Sequence changes in a nanobody against a bacterial ribosomal-protein acetyltransferase

The target is the [ribosomal protein bS18]-alanine N-acetyltransferase from Aeromicrobium, an enzyme that acetylates the N-terminal alanine of ribosomal protein bS18. The chain shown may be one domain of it.

Target sequence: MIRLAGTGDVDAVAHVERECFAGAAWSPGLVRAEIEGHRRTVLVDEQADSIVAYGSISVIDDVADLHRIAVLAGARRQGVARALLAELTRSARHEGASRMLLEVADDNQAAMTLYTSLGFVIISRRRRYYPDGADSLVMEAAMEPDRTEADGGA

The binder is a nanobody of 121 residues, numbered sequentially along the chain.

Starting binder sequence: QVQLQESGGGLVQAGGSLRLSCAASGTISNILQEGWYRQAPGKEREFVAAINLGTTPLYADSVKGRFTISRDNAKNTVYLQMNSLKPEDTAVYYCAVIVYDRREGRVETYWGQGTQVTVSS

Here is the predicted structure of the unmutated complex.
């Protein structure tokens, strides 16, 4: 079940960070700042009373930025990242965004596969942006009005 | 080895149209996207338009509604139809094919040599 994160989720989200990002993980203090942050939307996926994934965006004017998306290994390959990104996109559209931007390392095949399948395209590249020498790719997707409600759904 | 050859550039009056073509030779696998970038004198190369597999094309704001990207799979050719051209569209236009290179474990870009588009007022 995907829902908004609250301050009671800080420790669980920090656990997801450590498992997914190790030395690059956000501290619990940074996680709290993100959850409490102005113009932030942080969603968690809670399964069987355990947080298995989360994602975070900000919206400023008409631009949404994807800050983080992370899924525990045990919950991968179940469409969780795709579902989180779909809900983050819906939230961004509700807040007035017309496009979403993200940055991803050019050697991150799993993220690249996910983002291209969702309509993100690479618009620029920064050479040797990351400490390990990987380039940073800036990707953008346009966000059109939600057309999934054409049949009168919720 | 992949080679990209652009064609269709030239001189055109403001308000006019041009159609650029990008033909790819060689075998290309693991394509992530195909598209067009442009570079005006003294400026950085900028994104114009792209398509990727299974999704709607993306356009830069400055060309949206005037330019259309399309692909002919049988000819392995990508097109850029440019309508309502403006002097600020003057640039060298580059075809780009972006792939995931399994040998290098990273995203790589193949560039054409570029075709000049000049829009006179």
């Amino acid at each position: 079940m995907i829902r908004l994160a609250g301050t009671g989720d800080v420790d669980a989200v920090a656990h997801v960070e450590r498992e997914c990002f190790a030395g690059a993980a956000w501290s619990p203090g940074l996680v709290r700042a993100e959850i409490e942050g102005h113009r932030r939307t942080v969603l968690v996926d809670e399964q069987a009373d355990s947080i298995v994934a989360y994602g975070s965006i900000s919206v400023i004017d008409d631009v949404a930025d994807l800050h983080r998306i992370a899924v525990l290994a045990g919950a991968r390959r179940q469409g969780v990242a795709r579902a989180l990104l779909a809900e983050l996109t819906r939230s961004a559209r509700h807040e007035g965004a017309s496009r979403m931007l993200l940055e991803v390392a050019d050697d991150n095949q799993a993220a690249m596969t996910l983002y291209t399948s969702l309509g993100f395209v690479i618009i620029s590249r920064r050479r040797r942006y990351y400490p390990d020498g990987a380039d940073s790719l800036v990707m953008e997707a346009a966000m059109e009005p939600d057309r999934t409600e054409a049949d009168g759904g919720a | 080895q992949v080679q990209l050859q652009e064609s269709g550039g030239g001189l055109v009056q403001a308000g006019g149209s041009l159609r650029l073509s990008c033909a790819a030779s060689g075998t290309i696998s693991n394509i992530l996207q195909e598209g067009w970038y442009r570079q005006a004198p003294g400026k950085e190369r900028e994104f114009v338009a792209a398509i990727n597999l299974g999704t709607t094309p993306l356009y830069a704001d400055s060309v949206k509604g005037r330019f259309t990207i399309s692909r002919d799979n049988a000819k392995n050719t990508v097109y850029l139809q440019m309508n309502s051209l403006k002097p600020e569209d003057t640039a060298v236009y580059y075809c780009a094919v972006i792939v995931y290179d399994r040998r290098e474990g990273r995203v790589e870009t193949y560039w054409g040599q570029g075709t000049q588009v000049t829009v006179s007022s």

Structures and effects alike are computed, not measured: each effect comes from comparing how a structure prediction model rates the interface before and after a change.

The modelled site combines a strand (V121, I122, I123), a neighbouring strand (E140, A141, A142), a helix carrying M112 and T116, and an acidic loop with D106 and D107. R125 and L137 lie at one side. In the starting binder, CDR1 places L32 on T116, and the Q33 side chain hydrogen-bonds to the backbone of I122. In CDR2, A50 and L58 cover V121, with L58 also reaching E140 and A142, while N52 hydrogen-bonds to the backbone of T116 and F120. In CDR3, I98 meets I122, Y100 meets Q109, R106 forms a salt bridge with D106, and V107 pairs backbone to backbone with D106. Framework residues Y37 and F47 complete the contact with the strand. In each round, mutations are made to the template, the best design so far.

1. With I98->F, Y100->H and T109->L applied together in CDR3, binding to the target is presumably reduced, and the template stays as it is. F98 still meets target I122, and H100 keeps Q109 while adding a hydrogen bond to T113. L109 now lies against R125 and L137, where T109 made little contact. Elsewhere, Q33 loses I122, F47 loses I123 and A50 loses V121. The loosened hold on the hydrophobic strand probably outweighs the gains, though the three mutations cannot be separated.

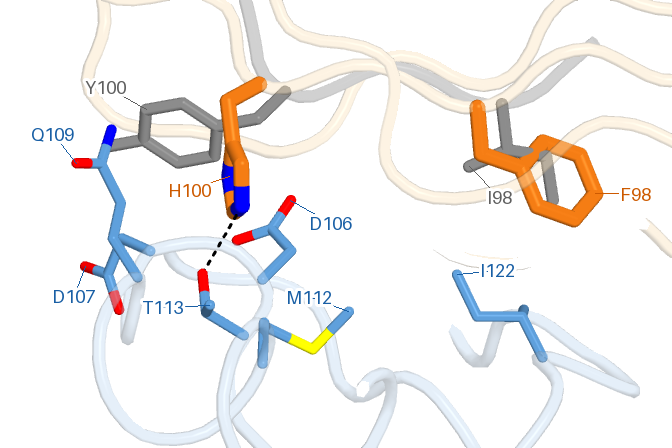
Close-up of I98->F and Y100->H near target residues Q109, T113 and I122, with the old side chains gray, the new ones orange and the target's residues blue. Each close-up shows one of several predicted models, with close polar atoms joined by dashes; the discussion ignores those that don't recur across predictions.

2. Entry for the variant with T55->K and L58->K, both in CDR2. Verdict: a predicted impaired binder, so neither lysine is kept. T55 rests on target G119, a contact K55 gives up. K58 still covers V121 and E140 and gains a salt bridge with E140, but the one between binder R106 and D106 disappears. A likely reason is that a charged side chain fits poorly beside V121 and the alanines, even with E140 close by.

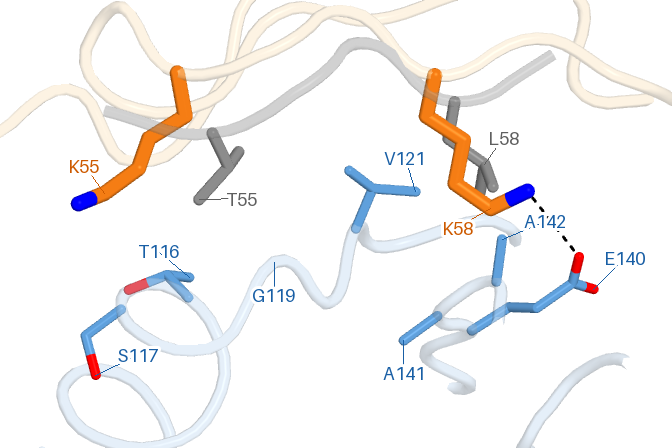
Close-up of T55->K and L58->K near target residues G119, V121, E140 and A142.

3. Of the two, the template and the variant with A50->N (CDR2) and Y100->W (CDR3), the better predicted binder is the template, by a wide margin. It therefore remains in place. W100 touches D107, N108 and Q109 of the target, where Y100 touches only Q109. N50 keeps A50's contact with V121, but L58 loses A142. These contacts do not account for so large a drop; placing a bulkier, polar residue against V121 is one possible cost.

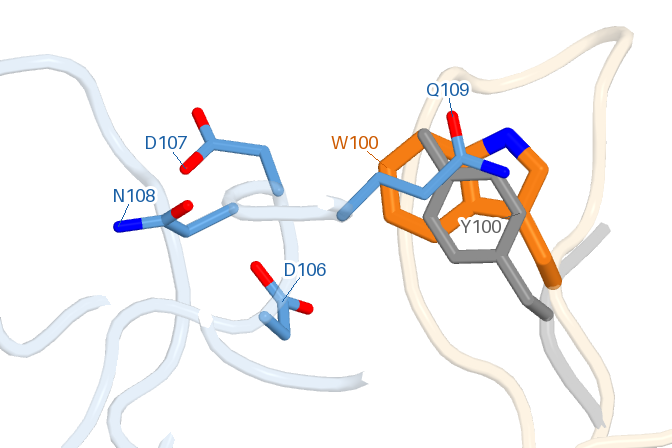
Close-up of Y100->W near target residues D107, N108 and Q109.

4. Looking at Y100->W and T109->D, both in CDR3, the predicted binding verdict is favorable, and both enter the template. W100 again spreads from Q109 over D107 and N108. D109 forms a salt bridge with target R125, which T109 hardly reached, and framework Y37 gains contact with I123. Opposite charges at 109 and R125 plausibly help, but the pair is tested together and the credit stays shared.

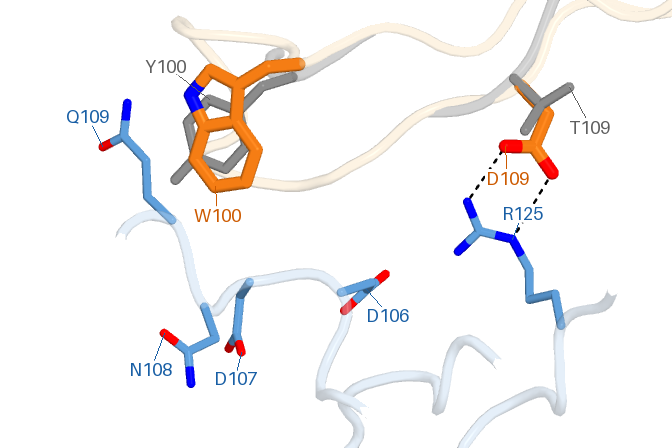
Close-up of Y100->W and T109->D near target residues D107, N108, Q109 and R125.

5. With R106->K and E108->V applied in CDR3, predicted binding to the target is maintained at about the same level, and the template does not change. K106 lies against D106 and D107 just as R106 does. At 108, both the old and the new residue only graze R125. Lysine keeps the positive charge facing the acidic loop, which probably explains the small effect.

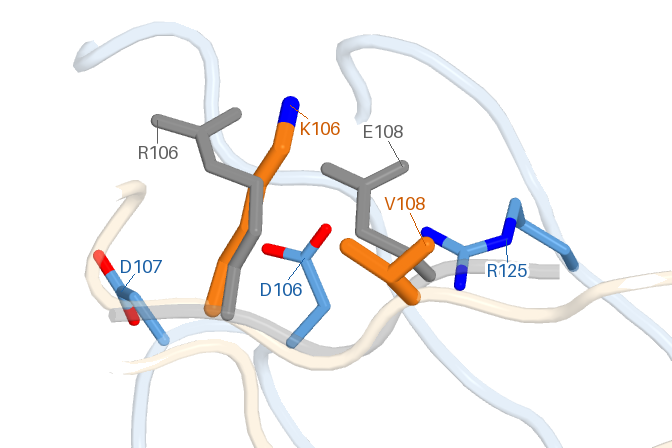
Close-up of R106->K and E108->V near target residues D106, D107 and R125.

6. Entry for the variant with E34->M (CDR1), L58->N (CDR2) and R106->K (CDR3). Verdict: a roughly equivalent binder by prediction, with nothing carried forward. Position 34 has no steady contact with the target in either form, and K106 repeats the contacts of R106. N58 gives up E140 and the side-chain packing on A141 and A142, keeps V121, and hydrogen-bonds to the backbone of G119 and A142. Those new bonds may offset the lost hydrophobic contact.

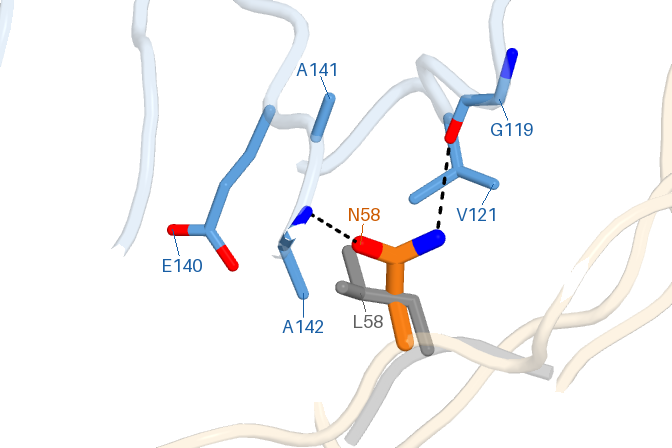
Close-up of L58->N near target residues G119, V121, E140 and A142.

7. Of the two, the template and the variant with L58->F (CDR2), R106->L and V107->S (both CDR3), the better predicted binder is clearly the template, which is retained. F58 covers the same target residues as L58, and L106 still touches D106 and D107, though without a positive charge. S107 keeps the backbone pairing with D106 and a hydrogen bond to R125, but no longer reaches L137. The smaller, more polar serine probably fills this hydrophobic spot less well; the share of each mutation is unknown.

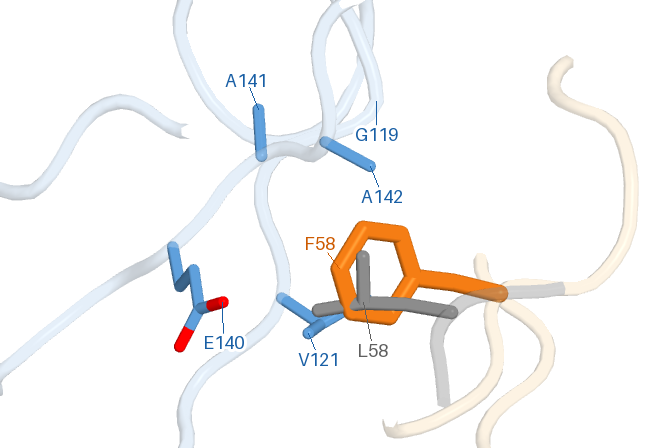
Close-up of L58->F near target residues V121, E140, A141 and A142.

8. Looking at L32->I (CDR1), I98->M and E108->F (both CDR3), the predicted binding verdict is neutral, and the template carries on unaltered. I32 meets target M112 as L32 does, M98 still covers I122, and F108 makes no more of R125 than E108 did. At 32 and 98, one hydrophobic side chain replaces another of similar size, which fits the small effect.

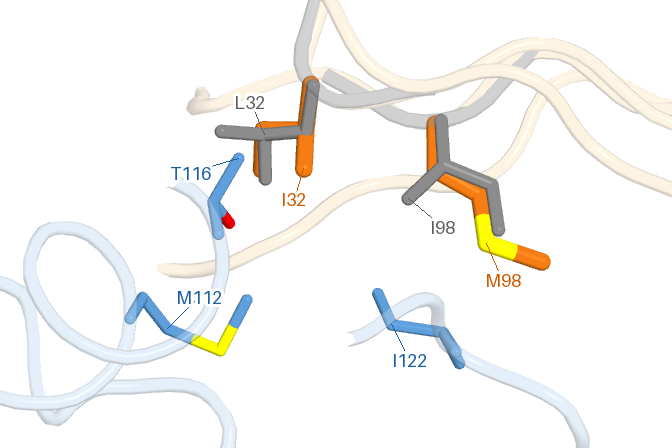
Close-up of L32->I and I98->M near target residues M112 and I122.

9. With V107->I and D109->L applied in CDR3, binding to the target is presumably much reduced, and both are dropped. I107 preserves the backbone pairing with D106 and the contact with L137 but loses M112. L109 has no salt bridge with R125, and Y37 comes away from I123. Loss of the negative charge opposite R125 is a plausible cause, although V107->I may contribute.

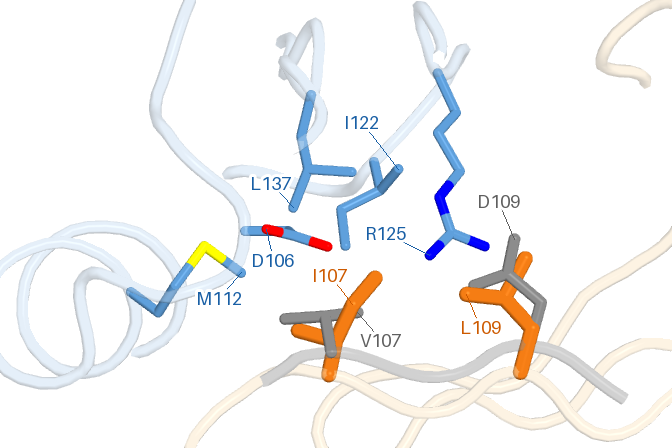
Close-up of V107->I and D109->L near target residues D106, M112, R125 and L137.

10. Entry for the variant with Q33->E (CDR1), L58->Y (CDR2) and D109->W (CDR3). Verdict: a severely impaired binder by prediction, and the template stands. The model cannot place this variant with confidence, so its new contacts are not known. At stake are Q33's hold on I122, L58's cover of V121 and the alanines, and D109's salt bridge with R125. Tryptophan cannot supply that last charge, but blame cannot be divided among the three.

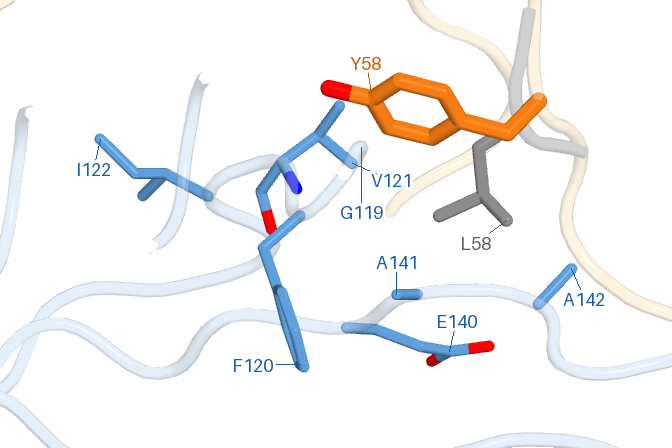
Close-up of L58->Y near target residues V121, E140, A141 and A142, with the variant laid onto the earlier design's pose.

11. Of the two, the template and the variant with L32->H, Q33->E (both CDR1) and A50->K (CDR2), the better predicted binder is the template by far, and it is kept. The variant's position on the target is uncertain. In the template, L32 meets M112, Q33 meets V121 and I122, and A50 meets V121. Putting a charged lysine in place of a small alanine beside V121 is probably unfavorable, but the other two mutations may matter as much.

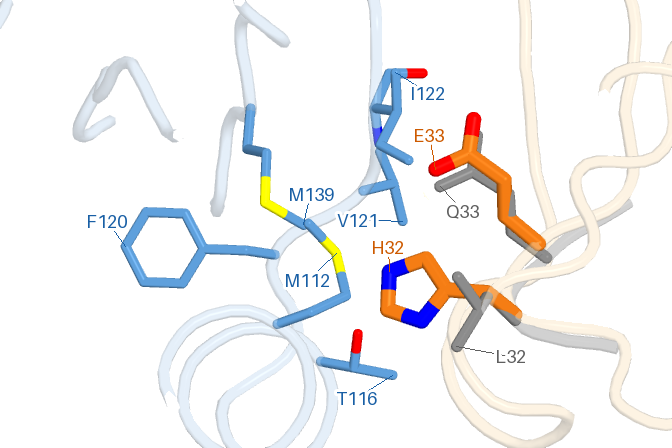
Close-up of L32->H and Q33->E near target residues M112, V121 and I122, with the variant laid onto the earlier design's pose.

12. Looking at A50->M, L58->M (both CDR2) and D109->R (CDR3), the predicted binding verdict is strongly unfavorable, and none is adopted. No dependable arrangement emerges from the model. Both methionines are hydrophobic, like the residues they replace beside V121. R109, however, would set a positive charge where D109 pairs with the positive R125, so repulsion is a reasonable suspicion, though not an isolated one.

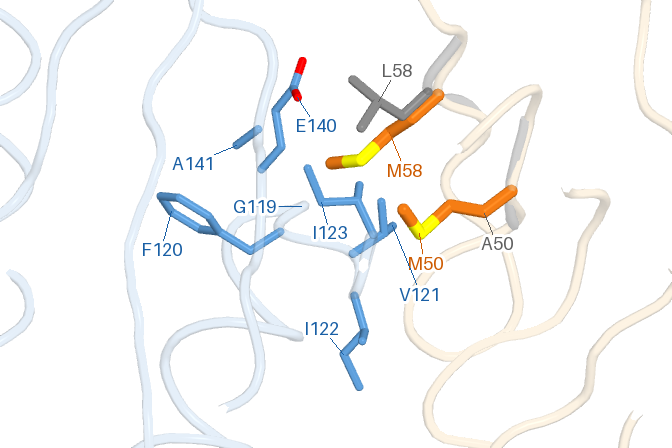
Close-up of A50->M and L58->M near target residues V121, E140 and A141, with the variant laid onto the earlier design's pose.

13. With I31->V (CDR1) and R106->K (CDR3) applied, binding to the target is presumably maintained, and the template is left as it was. Residue 31 has no steady contact with the target before or after. K106 again lies against D106 and D107. The retained positive charge likely explains why this exchange changes so little.

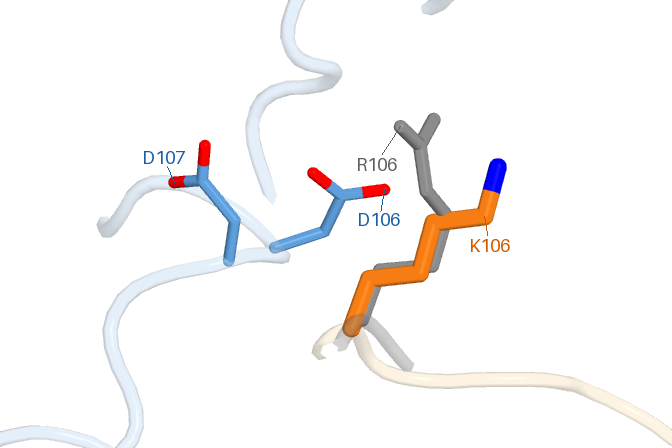
Close-up of R106->K near target residues D106 and D107.

14. Entry for the variant with L32->F, Q33->R (both CDR1) and D109->F (CDR3). Verdict: a far poorer binder by prediction, leaving the template in force. Its pose is unreliable, so only the template's contacts can be described: L32 on M112, Q33 on V121 and I122, D109 paired with R125. Phenylalanine has no charge to offer R125, a probable handicap, but the CDR1 mutations are not cleared.

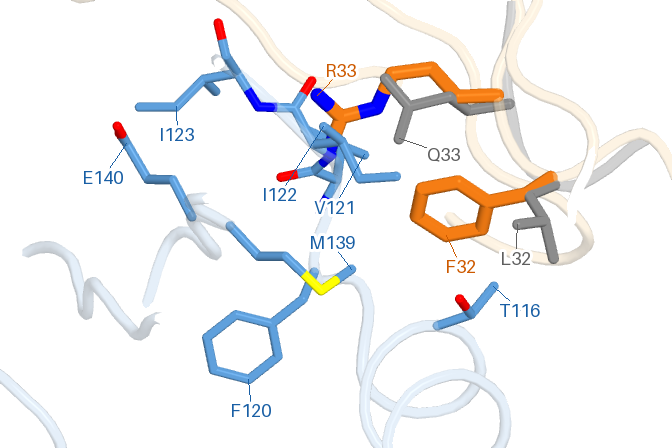
Close-up of L32->F and Q33->R near target residues T116, V121 and I122, with the variant laid onto the earlier design's pose.

15. Of the two, the template and the variant with Q33->P (CDR1), I98->M and R106->T (both CDR3), the better predicted binder is the template by a large margin, and it continues. The variant finds no trustworthy placement. Q33's side chain hydrogen-bonds to the backbone of I122, and proline's side chain cannot do so, which is one likely cost. T106 also lacks the positive charge that faces D106 and D107.

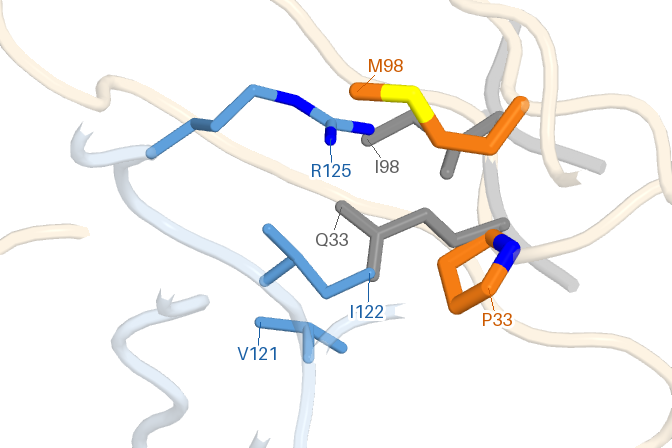
Close-up of Q33->P and I98->M near target residues V121 and I122, with the variant laid onto the earlier design's pose.

16. Looking at Q33->H (CDR1) and D109->P (CDR3), the predicted binding verdict is heavily unfavorable, and the template holds. The modelled complex is again too uncertain to read contacts from. Q33's bond to the I122 backbone and D109's salt bridge with R125 are both in question. Proline carries no charge for R125, a plausible part of the loss; the part played by H33 is open.

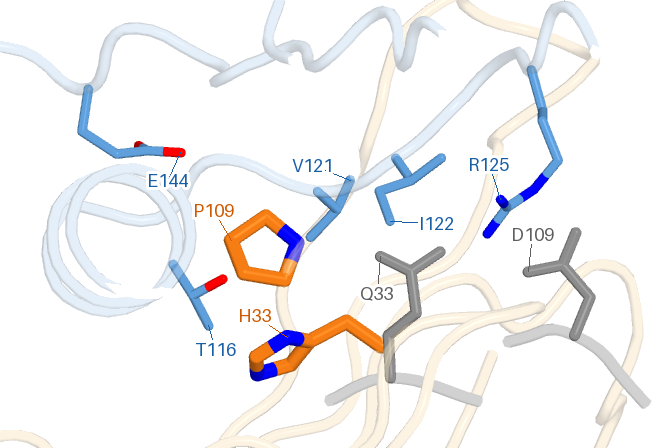
Close-up of Q33->H and D109->P near target residues V121, I122 and R125.

17. With G54->Y, P57->L (both CDR2) and E108->V (CDR3) applied, binding to the target is presumably enhanced, and all three join the template. G54 has no steady contact, whereas Y54 lies on T116 and S117. Residue 57 touches nothing steadily in either form, and V108 only grazes R125. T56 takes over G119 from T55, A50 loses V121, and R106 comes near the like-charged R125. The added surface of tyrosine is the likeliest source of the gain, but no variant tests it alone.

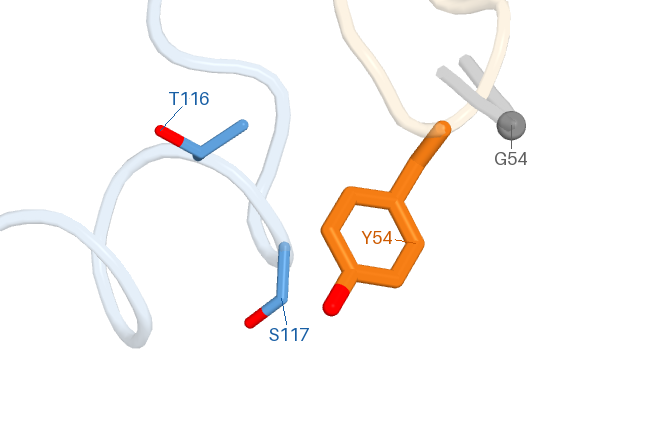
Close-up of G54->Y near target residues T116 and S117.

The best design overall is the template after this last change. It differs from the starting binder by G54->Y, P57->L, Y100->W, E108->V and T109->D, and is predicted to bind far better.

Final binder sequence: QVQLQESGGGLVQAGGSLRLSCAASGTISNILQEGWYRQAPGKEREFVAAINLYTTLLYADSVKGRFTISRDNAKNTVYLQMNSLKPEDTAVYYCAVIVWDRREGRVVDYWGQGTQVTVSS

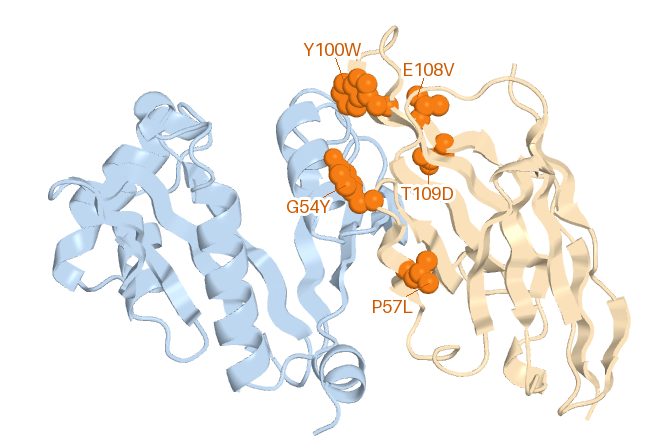
The whole final complex, with the target pale blue, the binder pale orange and the side chains that differ from the start shown as orange spheres.

What the predictions favor at this site is a hydrophobic centre with well-placed polar and charged contacts around it. Against V121 and I122, they favor keeping Q33, whose side chain bonds to the I122 backbone; every replacement tried there accompanies a large loss, always alongside other mutations. A small residue at 50 looks safest, with the same reservation. Position 58 suits leucine and appears to tolerate asparagine, while lysine is doubtful. Positions 32 and 98 accept a close hydrophobic substitute.

Around this centre, the acidic loop favors a positive side chain at 106, where arginine and lysine seem interchangeable. Valine at 107 is best left alone, since both replacements coincide with large losses. An aspartate at 109 suits R125, and each later variant without it fares much worse, though never as a single change. Broad aromatic residues at 100, over D107 and Q109, and at 54, over T116 and S117, appear in the improved designs, but tryptophan at 100 does not rescue a variant that also carries A50->N. The main things to avoid are charge beside V121, a positive or uncharged residue facing R125, and loss of positive charge near D106.